# Mutational analysis of a nanobody designed against ribosomal protein L7

The target was 50S ribosomal protein L7 from the FCB group of bacteria.

Target sequence: MKSRGTPVNQRNDQPSVTGLLGLGVRAGQVRGGAEAVKKSIHGGKSRLVILAGDASEGTKRSFRRLAGSRGVPVLECHTRLELGACLDRAPMAVLSISDRHLASGMLKKASPEGND

Starting nanobody, numbered sequentially rather than by an antibody scheme: QVQLVESGGGLVQPGGSLRLSCAASGRGFRYYAMNWVRQPPGKGLEWVSGITGVQATPTYADSVEGRFTIIRDNDKKMVYLQMTSLKTEDTAVYYCARTSPDEPRHDYEGQGTQVTVSS

In silico complex, binder last:
Amino acid sequence: MKSRGTPVNQRNDQPSVTGLLGLGVRAGQVRGGAEAVKKSIHGGKSRLVILAGDASEGTKRSFRRLAGSRGVPVLECHTRLELGACLDRAPMAVLSISDRHLASGMLKKASPEGND
Amino acid sequence: QVQLVESGGGLVQPGGSLRLSCAASGRGFRYYAMNWVRQPPGKGLEWVSGITGVQATPTYADSVEGRFTIIRDNDKKMVYLQMTSLKTEDTAVYYCARTSPDEPRHDYEGQGTQVTVSS
């Protein structure tokens, strides 16, 4: 596990998928915002849901449940400000990744120690 | 491919407890979210609970929250569903399912395990 304890904002021990998010946005593979992400999940186009760590507990619970019931993986990382910024938009709680290779890469990067 | 084998079902009285087990095989277990889904008699499948891979974050359907606990053991490639305060409406066949970016829906390969809650 690369992350150790509770990091402060200036320490880069938390998993980060910012670079992969940038690639995904340029490729048109990222949808952001509650309604767009719900639509992507219901339409079967979502391969990974990213939830901001500072999203409200109600929002997190709602999307964990929706994604879980539809068999879509969830990764909780970054802040609403960071997720919005990667799309050049206002802060947002949730993104959907539509590409399976990008989604797999993000999940692997979030893994503390790549054993498998 | 991954094989998923469920066990631990049985007959219990209302208010009773059971622990279901799911043994997984294959690579990459810790990357995948794991889920329990159930099929009550004469009804379709309904999702019960899930737990994310890396972060092990549990999530529950409204109908079971507070009564069921999902746990994973990555070293043993096991997922458990600890069920308490069981009700007759919990009667169902319970299936273990995994979730990946390649398969964003719940596919089951096991036979499931029967849970019957009856006085």

All structures and binding outcomes described here were predicted computationally, and none was measured in an experiment.

## 1. A33→W

Against this target, the A33→W candidate was predicted to be a worse binder than the template (the best design so far, initially the starting nanobody). Binder A33 had made no consistent contact, and with tryptophan no reliable complex could be modelled. The bulky indole may have been difficult to accommodate, and alanine was kept.

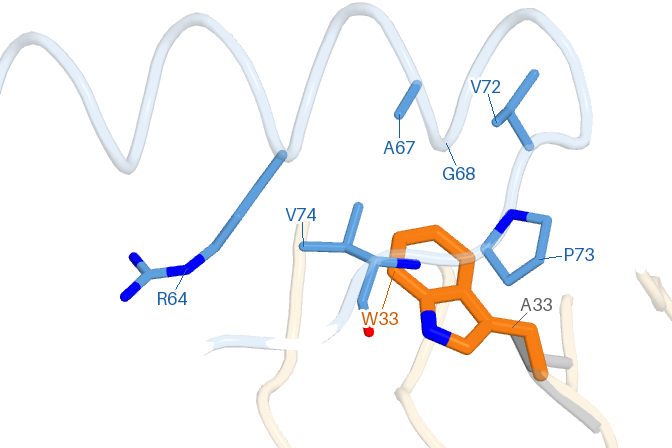
A33→W near target R64, G68, V72, P73 and V74, with the old side chain gray, the new one orange and target residues blue. Throughout, dashed lines are the polar contacts of just the one model drawn; the discussion ignores those that don't recur across predictions.

## 2. V54→P and H106→F

With V54→P and H106→F included, the nanobody was expected to outbind the template. Binder V54 had rested against target A110 and S111, whereas proline kept A110 and reached the hydrophobic L75 and L107. Phenylalanine preserved the histidine's contact with target G71 and added S69. Elsewhere, binder R30 gained hydrogen bonds to the target backbone at P112 and G114, while binder W47 lost its bond to the backbone of target G68.

Better nonpolar packing was a plausible cause, although neither mutation was tested alone. Both entered the template.

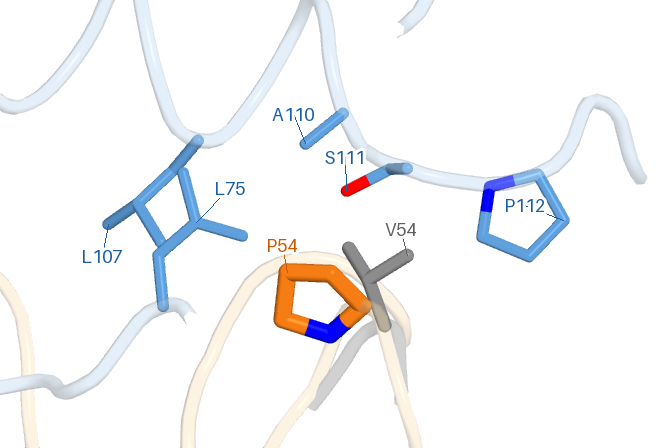
V54→P beside target L75, L107, A110 and S111.

## 3. A56→V

As for A56→V, the nanobody ended up with weaker predicted binding. Neither side chain made a stable contact with the target, so local packing did not explain the result. The hydrogen bonds from binder R30 to target P112 and G114 disappeared, possibly an indirect effect of the branched side chain. The mutation was discarded.

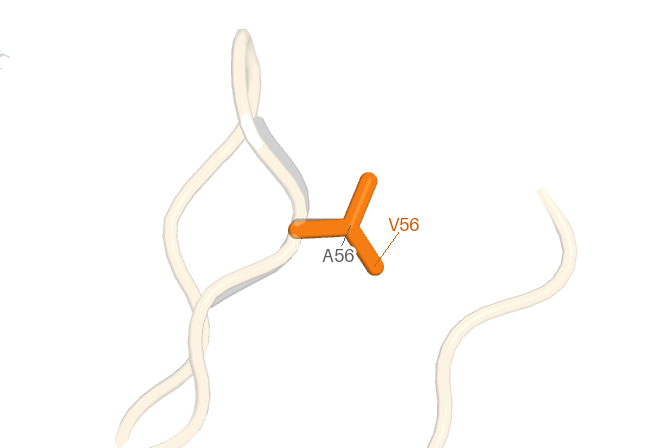
A56→V, with no target residue near enough to be drawn.

## 4. Y31→F and A33→W

Owing to Y31→F and A33→W, the modelled interaction was severely undermined. Binder Y31 had lain against target K108 and S111, while phenylalanine, lacking the hydroxyl, met S104, L107 and K108. Tryptophan reached target G68, V72, P73 and V74, where alanine had made no lasting contact. However, binder T99 lost target V72 and P73, and binder D62 lost its salt bridge to target R61.

The indole may have displaced existing packing, consistent with its cost in candidate 1, but the share due to Y31→F was unresolved. Neither was retained.

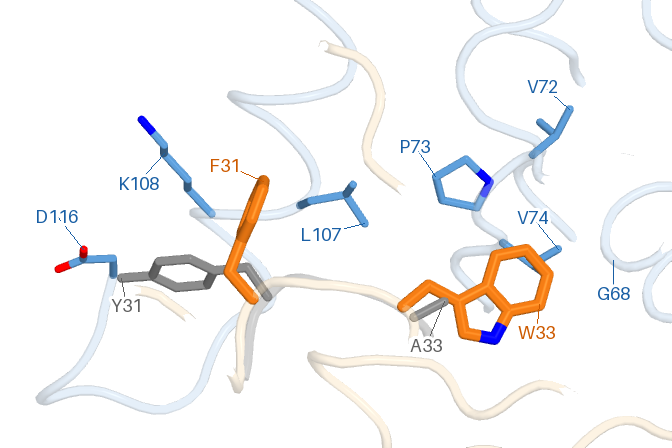
Y31→F and A33→W with target G68, V72, P73, V74, L107 and K108.

## 5. F106→P

In terms of predicted binding, the F106→P candidate was impaired. The phenyl ring had covered target S69 and G71, and proline held no steady contact. Binder R30 lost its hydrogen bonds to target P112 and G114, binder Y31 shifted from target S111 to L107, and binder T52 gained target V74. Because glycine leaves its backbone exposed, a flat ring probably suited this patch better. F106 was kept.

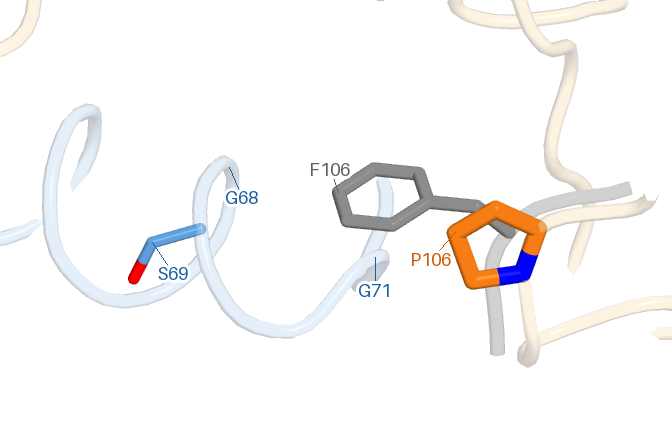
F106→P opposite target G68, S69 and G71.

## 6. T57→S

The T57→S candidate was computed to be a worse binder of the target than the template. Serine maintained threonine's packing against target R64 and added a hydrogen bond to E76, but binder D62 lost its salt bridge to target R61. Hydrogen bonds must compete with water, so the new one may not have repaid the loss of that bridge and of threonine's methyl group. The template stood.

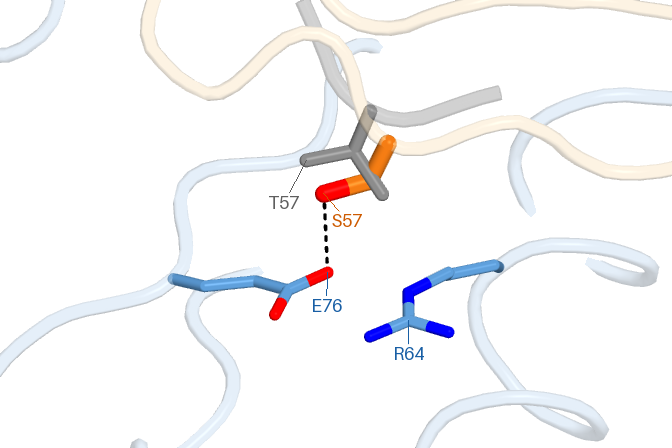
T57→S next to target R64 and E76.

## 7. T57→L

With T57→L in place, the nanobody was predicted to track the template closely. Leucine exchanged contact with target R64 for E76. Binder Y31 left target S111 for L107 and a hydrogen bond to S104, while binder R30 lost its bonds to target P112 and G114. These gains and losses apparently balanced, and threonine remained.

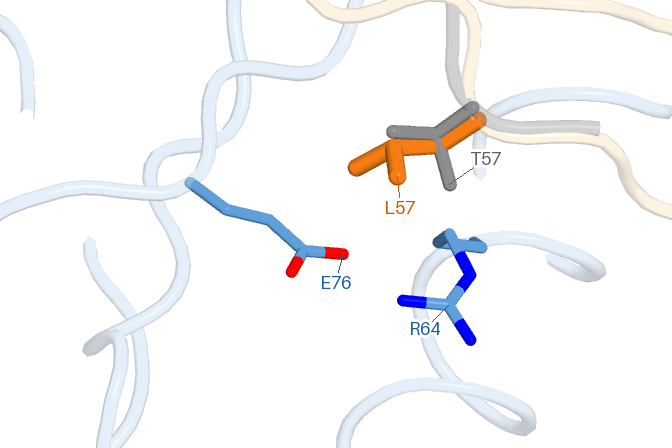
T57→L with target R64 and E76.

## 8. T99→S

As for T99→S, the nanobody ended up binding better in the prediction. Threonine had touched target G71, V72 and P73, whereas serine touched only G71, and binder R30 lost a salt bridge to target D116. These losses did not explain the gain, although removing a methyl group might have eased crowding against the target backbone. This candidate became the template.

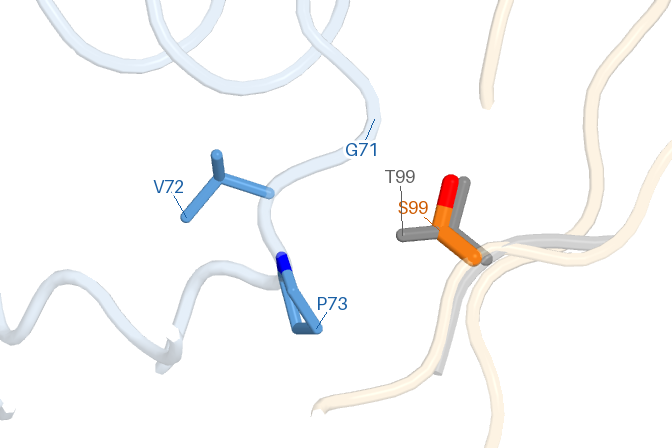
T99→S against target G71, V72 and P73.

## 9. E103→N

Due to E103→N, the computed interaction was reinforced. Glutamate had only grazed target G71, and asparagine lay just as lightly against R47 and G71. The contacts offered no clear explanation, though a neutral amide may be easier than a carboxylate to withdraw partly from water at an interface edge. The mutation was carried forward.

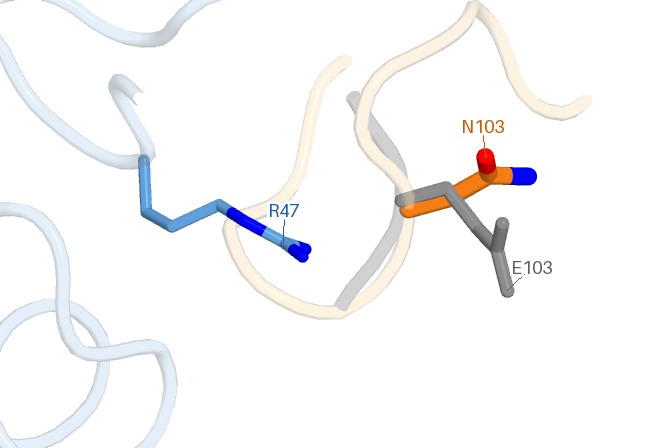
E103→N near target R47.

## 10. Y31→D and P54→H

In predicted binding, the candidate carrying Y31→D and P54→H was greatly impaired. Binder Y31 had contacted target K108 and S111, and binder P54 had sat against target L75, L107 and A110. The variant gave no dependable bound structure. More polar side chains may have disrupted packing at either site, but their effects could not be separated. Both were rejected.

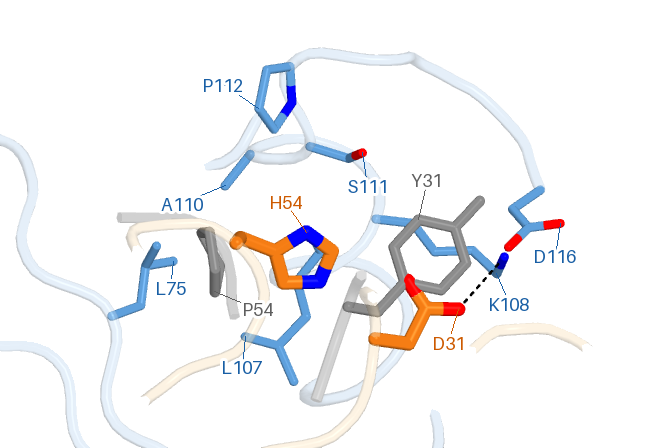
Y31→D and P54→H among target L75, L107, K108, A110 and S111.

## 11. S100→W

Toward the target, the S100→W candidate was a better predicted binder than the template. Serine had scarcely reached target G71 and P73, whereas tryptophan lay along the target helix at S104, L107 and K108. Binder Y32 gave up target L107, and binder P101 gave up target S104.

The broad indole probably more than compensated by covering the leucine and the aliphatic part of the lysine. W100 joined the template.

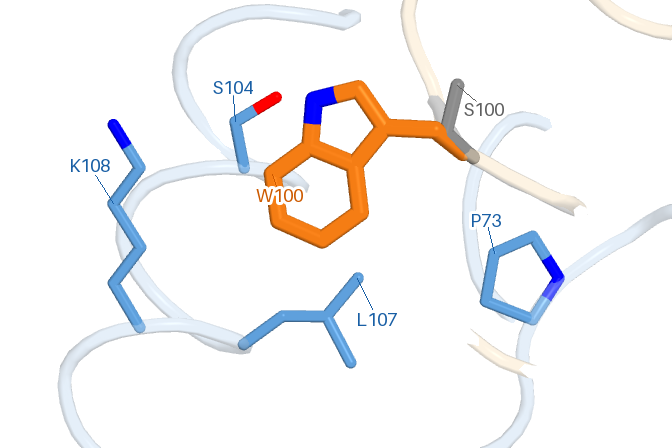
S100→W beside target P73, S104, L107 and K108.

## 12. W100→F

As long as it carried W100→F, the nanobody was expected to underperform the template by a wide margin. Phenylalanine retained target S104 and L107 but no longer reached K108. Aromatic character alone thus seemed insufficient, with the larger ring system needed to span this stretch of helix. Tryptophan was retained.

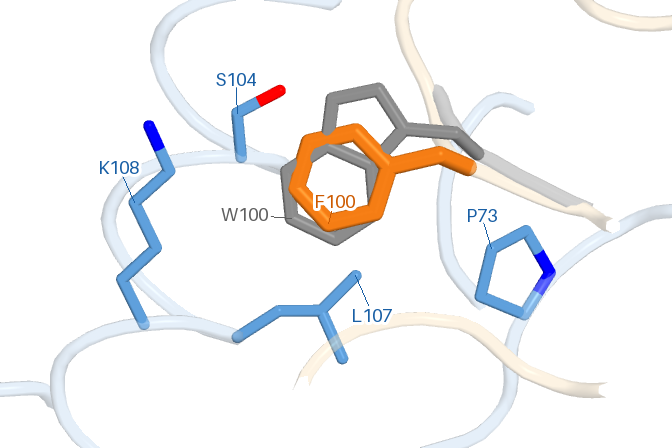
W100→F with target P73, S104, L107 and K108.

## 13. D102→I

As for D102→I, predicted binding ended up far weaker. Binder D102 had formed a salt bridge with target R100 in the starting design but only brushed it in the template, and the isoleucine variant could not be placed with confidence. So light a contact did not account for the loss. Aspartate may have supported the loop's shape or complemented nearby positive charge, and it was kept.

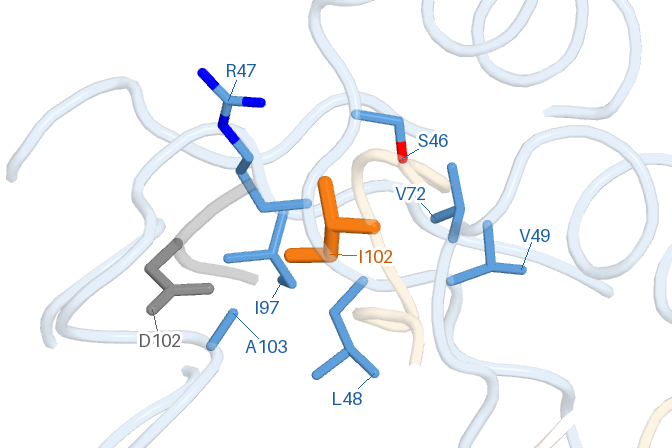
D102→I, laid onto the earlier design's pose, near target R47, L48, V49, V72, I97 and A103.

## 14. P101→R

Because of P101→R, the predicted interaction was strongly undermined. Proline had nestled among target P73, R100, A103 and L107, and no credible complex emerged with arginine. A long cationic side chain probably fitted poorly in a largely nonpolar site bordered by target arginines, and the loop may also have needed proline's rigidity. The template was unchanged.

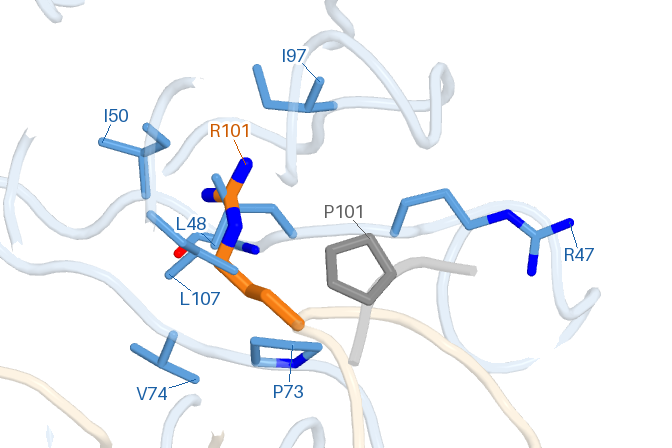
P101→R, superimposed on the earlier design's pose, among target R47, V49, P73, V74, I97 and L107.

## 15. T59→I

In terms of computed binding, the T59→I candidate was essentially unchanged. Isoleucine leaned on target R64 and R65 just as threonine had, suggesting that the hydroxyl was dispensable and either β-branched side chain could serve. The mutation was not adopted.

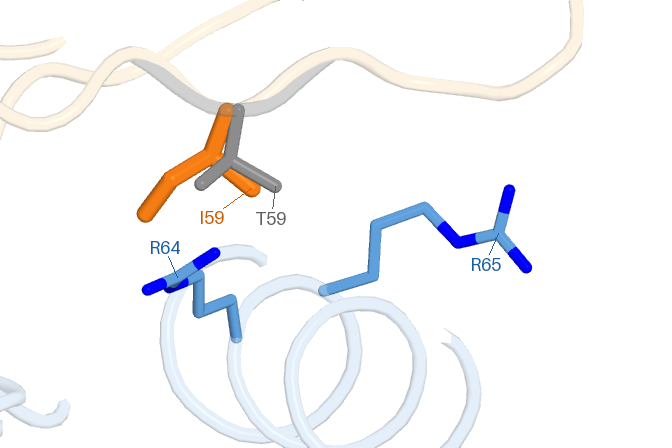
T59→I against target R64 and R65.

## 16. T57→V

For this target, the T57→V candidate was predicted to be about as good a binder as the template. Valine, which resembles threonine in shape, preserved the contact with target R64. Taken with serine and leucine, this suggested that binder position 57 needed some nonpolar bulk more than a hydroxyl. Threonine stayed.

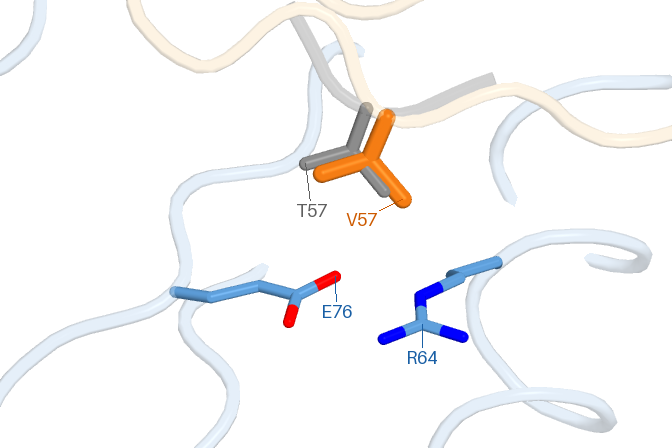
T57→V beside target R64 and E76.

## 17. Y31→M and W100→Y

With Y31→M and W100→Y included, the nanobody was expected to underperform the template. Methionine kept target K108 but lost S111, and tyrosine at binder position 100 kept target S104 and L107 but lost K108. Binder R30 also lost its hydrogen bonds to target P112 and G114. Reduced coverage by either residue could have been responsible, and neither mutation was kept.

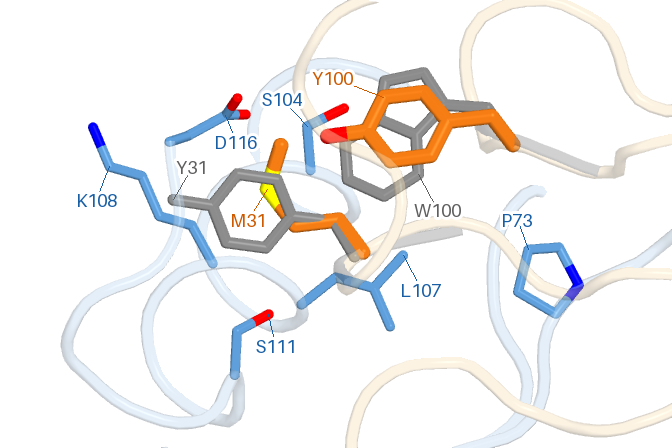
Y31→M and W100→Y with target S104, L107, K108 and S111.

## 18. N35→H and W100→Y

As for N35→H with W100→Y, the nanobody ended up binding far worse in the model. Histidine settled against target G68, which asparagine had hardly touched. Tyrosine again held target S104 and L107 without K108, and binder R30 lost a salt bridge to target D116, present again in this template.

The shorter reach recalled W100→F, but crowding by histidine may also have contributed. Both mutations were discarded.

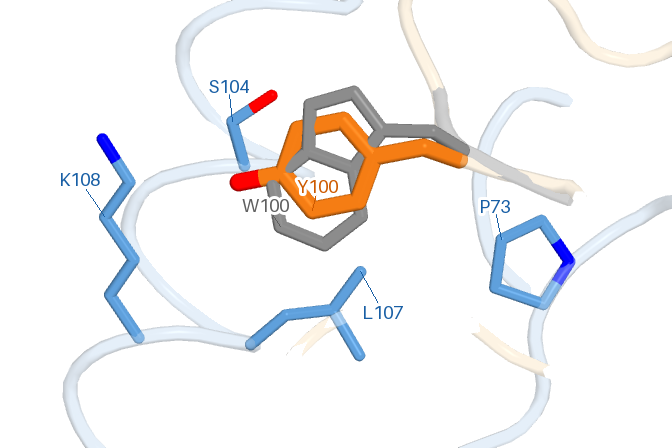
W100→Y near target P73, S104, L107 and K108.

## 19. D102→Q

Due to D102→Q, the modelled interaction was markedly undermined. Despite aspartate's marginal contact with target R100, glutamine left no trustworthy binding arrangement. Since polar and nonpolar replacements had both fared badly, aspartate's charge or short length probably mattered in a way the contacts did not reveal. Binder D102 was retained.

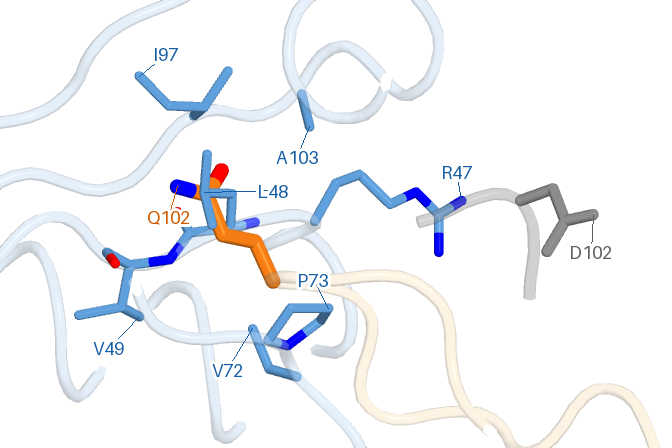
D102→Q, laid onto the earlier design's pose, near target R47, V49, V72, P73, I97 and A103.

## The resulting design and the target's preferences

The best design was candidate 11, which combined V54→P, T99→S, S100→W, E103→N and H106→F and was predicted to bind far better than the starting nanobody. Its interface was modelled with confidence.

Final sequence: QVQLVESGGGLVQPGGSLRLSCAASGRGFRYYAMNWVRQPPGKGLEWVSGITGPQATPTYADSVEGRFTIIRDNDKKMVYLQMTSLKTEDTAVYYCARSWPDNPRFDYEGQGTQVTVSS

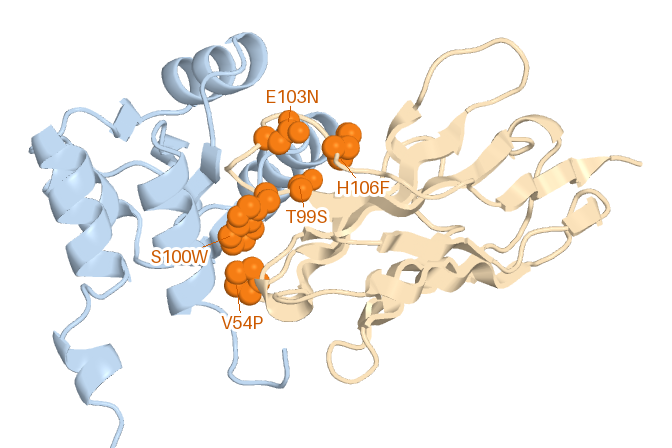
The whole final complex, with the target pale blue, the binder pale orange and side chains that differ from the start as orange spheres.

The predictions favored broad packing on the target helix from R100 to A110, supplied by binder W100, P101, Y31 and P54. Against target G71 they favored a small serine at binder position 99 and an aromatic ring at 106, although the gain from F106 was never separated from that of P54. In the same binder loop, they preferred aspartate at 102 and asparagine over glutamate at 103.

Around this core, binder W47, T57 and T59 lay against the target helix bearing R64 and R65, with aliphatic substitutes tolerated at 57 and 59. Complementary charges, never mutated directly, flanked the site: binder D62 and E65 paired with target R61, and binder R27 and R30 with target D116.

In the binder, the predictions disfavored smaller rings at 100, arginine at 101, isoleucine or glutamine at 102, proline at 106, serine at 57, added bulk at 33 or 56, and aspartate at 31 combined with histidine at 54. Extra contacts alone did not guarantee better predicted binding, and the clearest benefit of a larger side chain came where it spanned target S104, L107 and K108.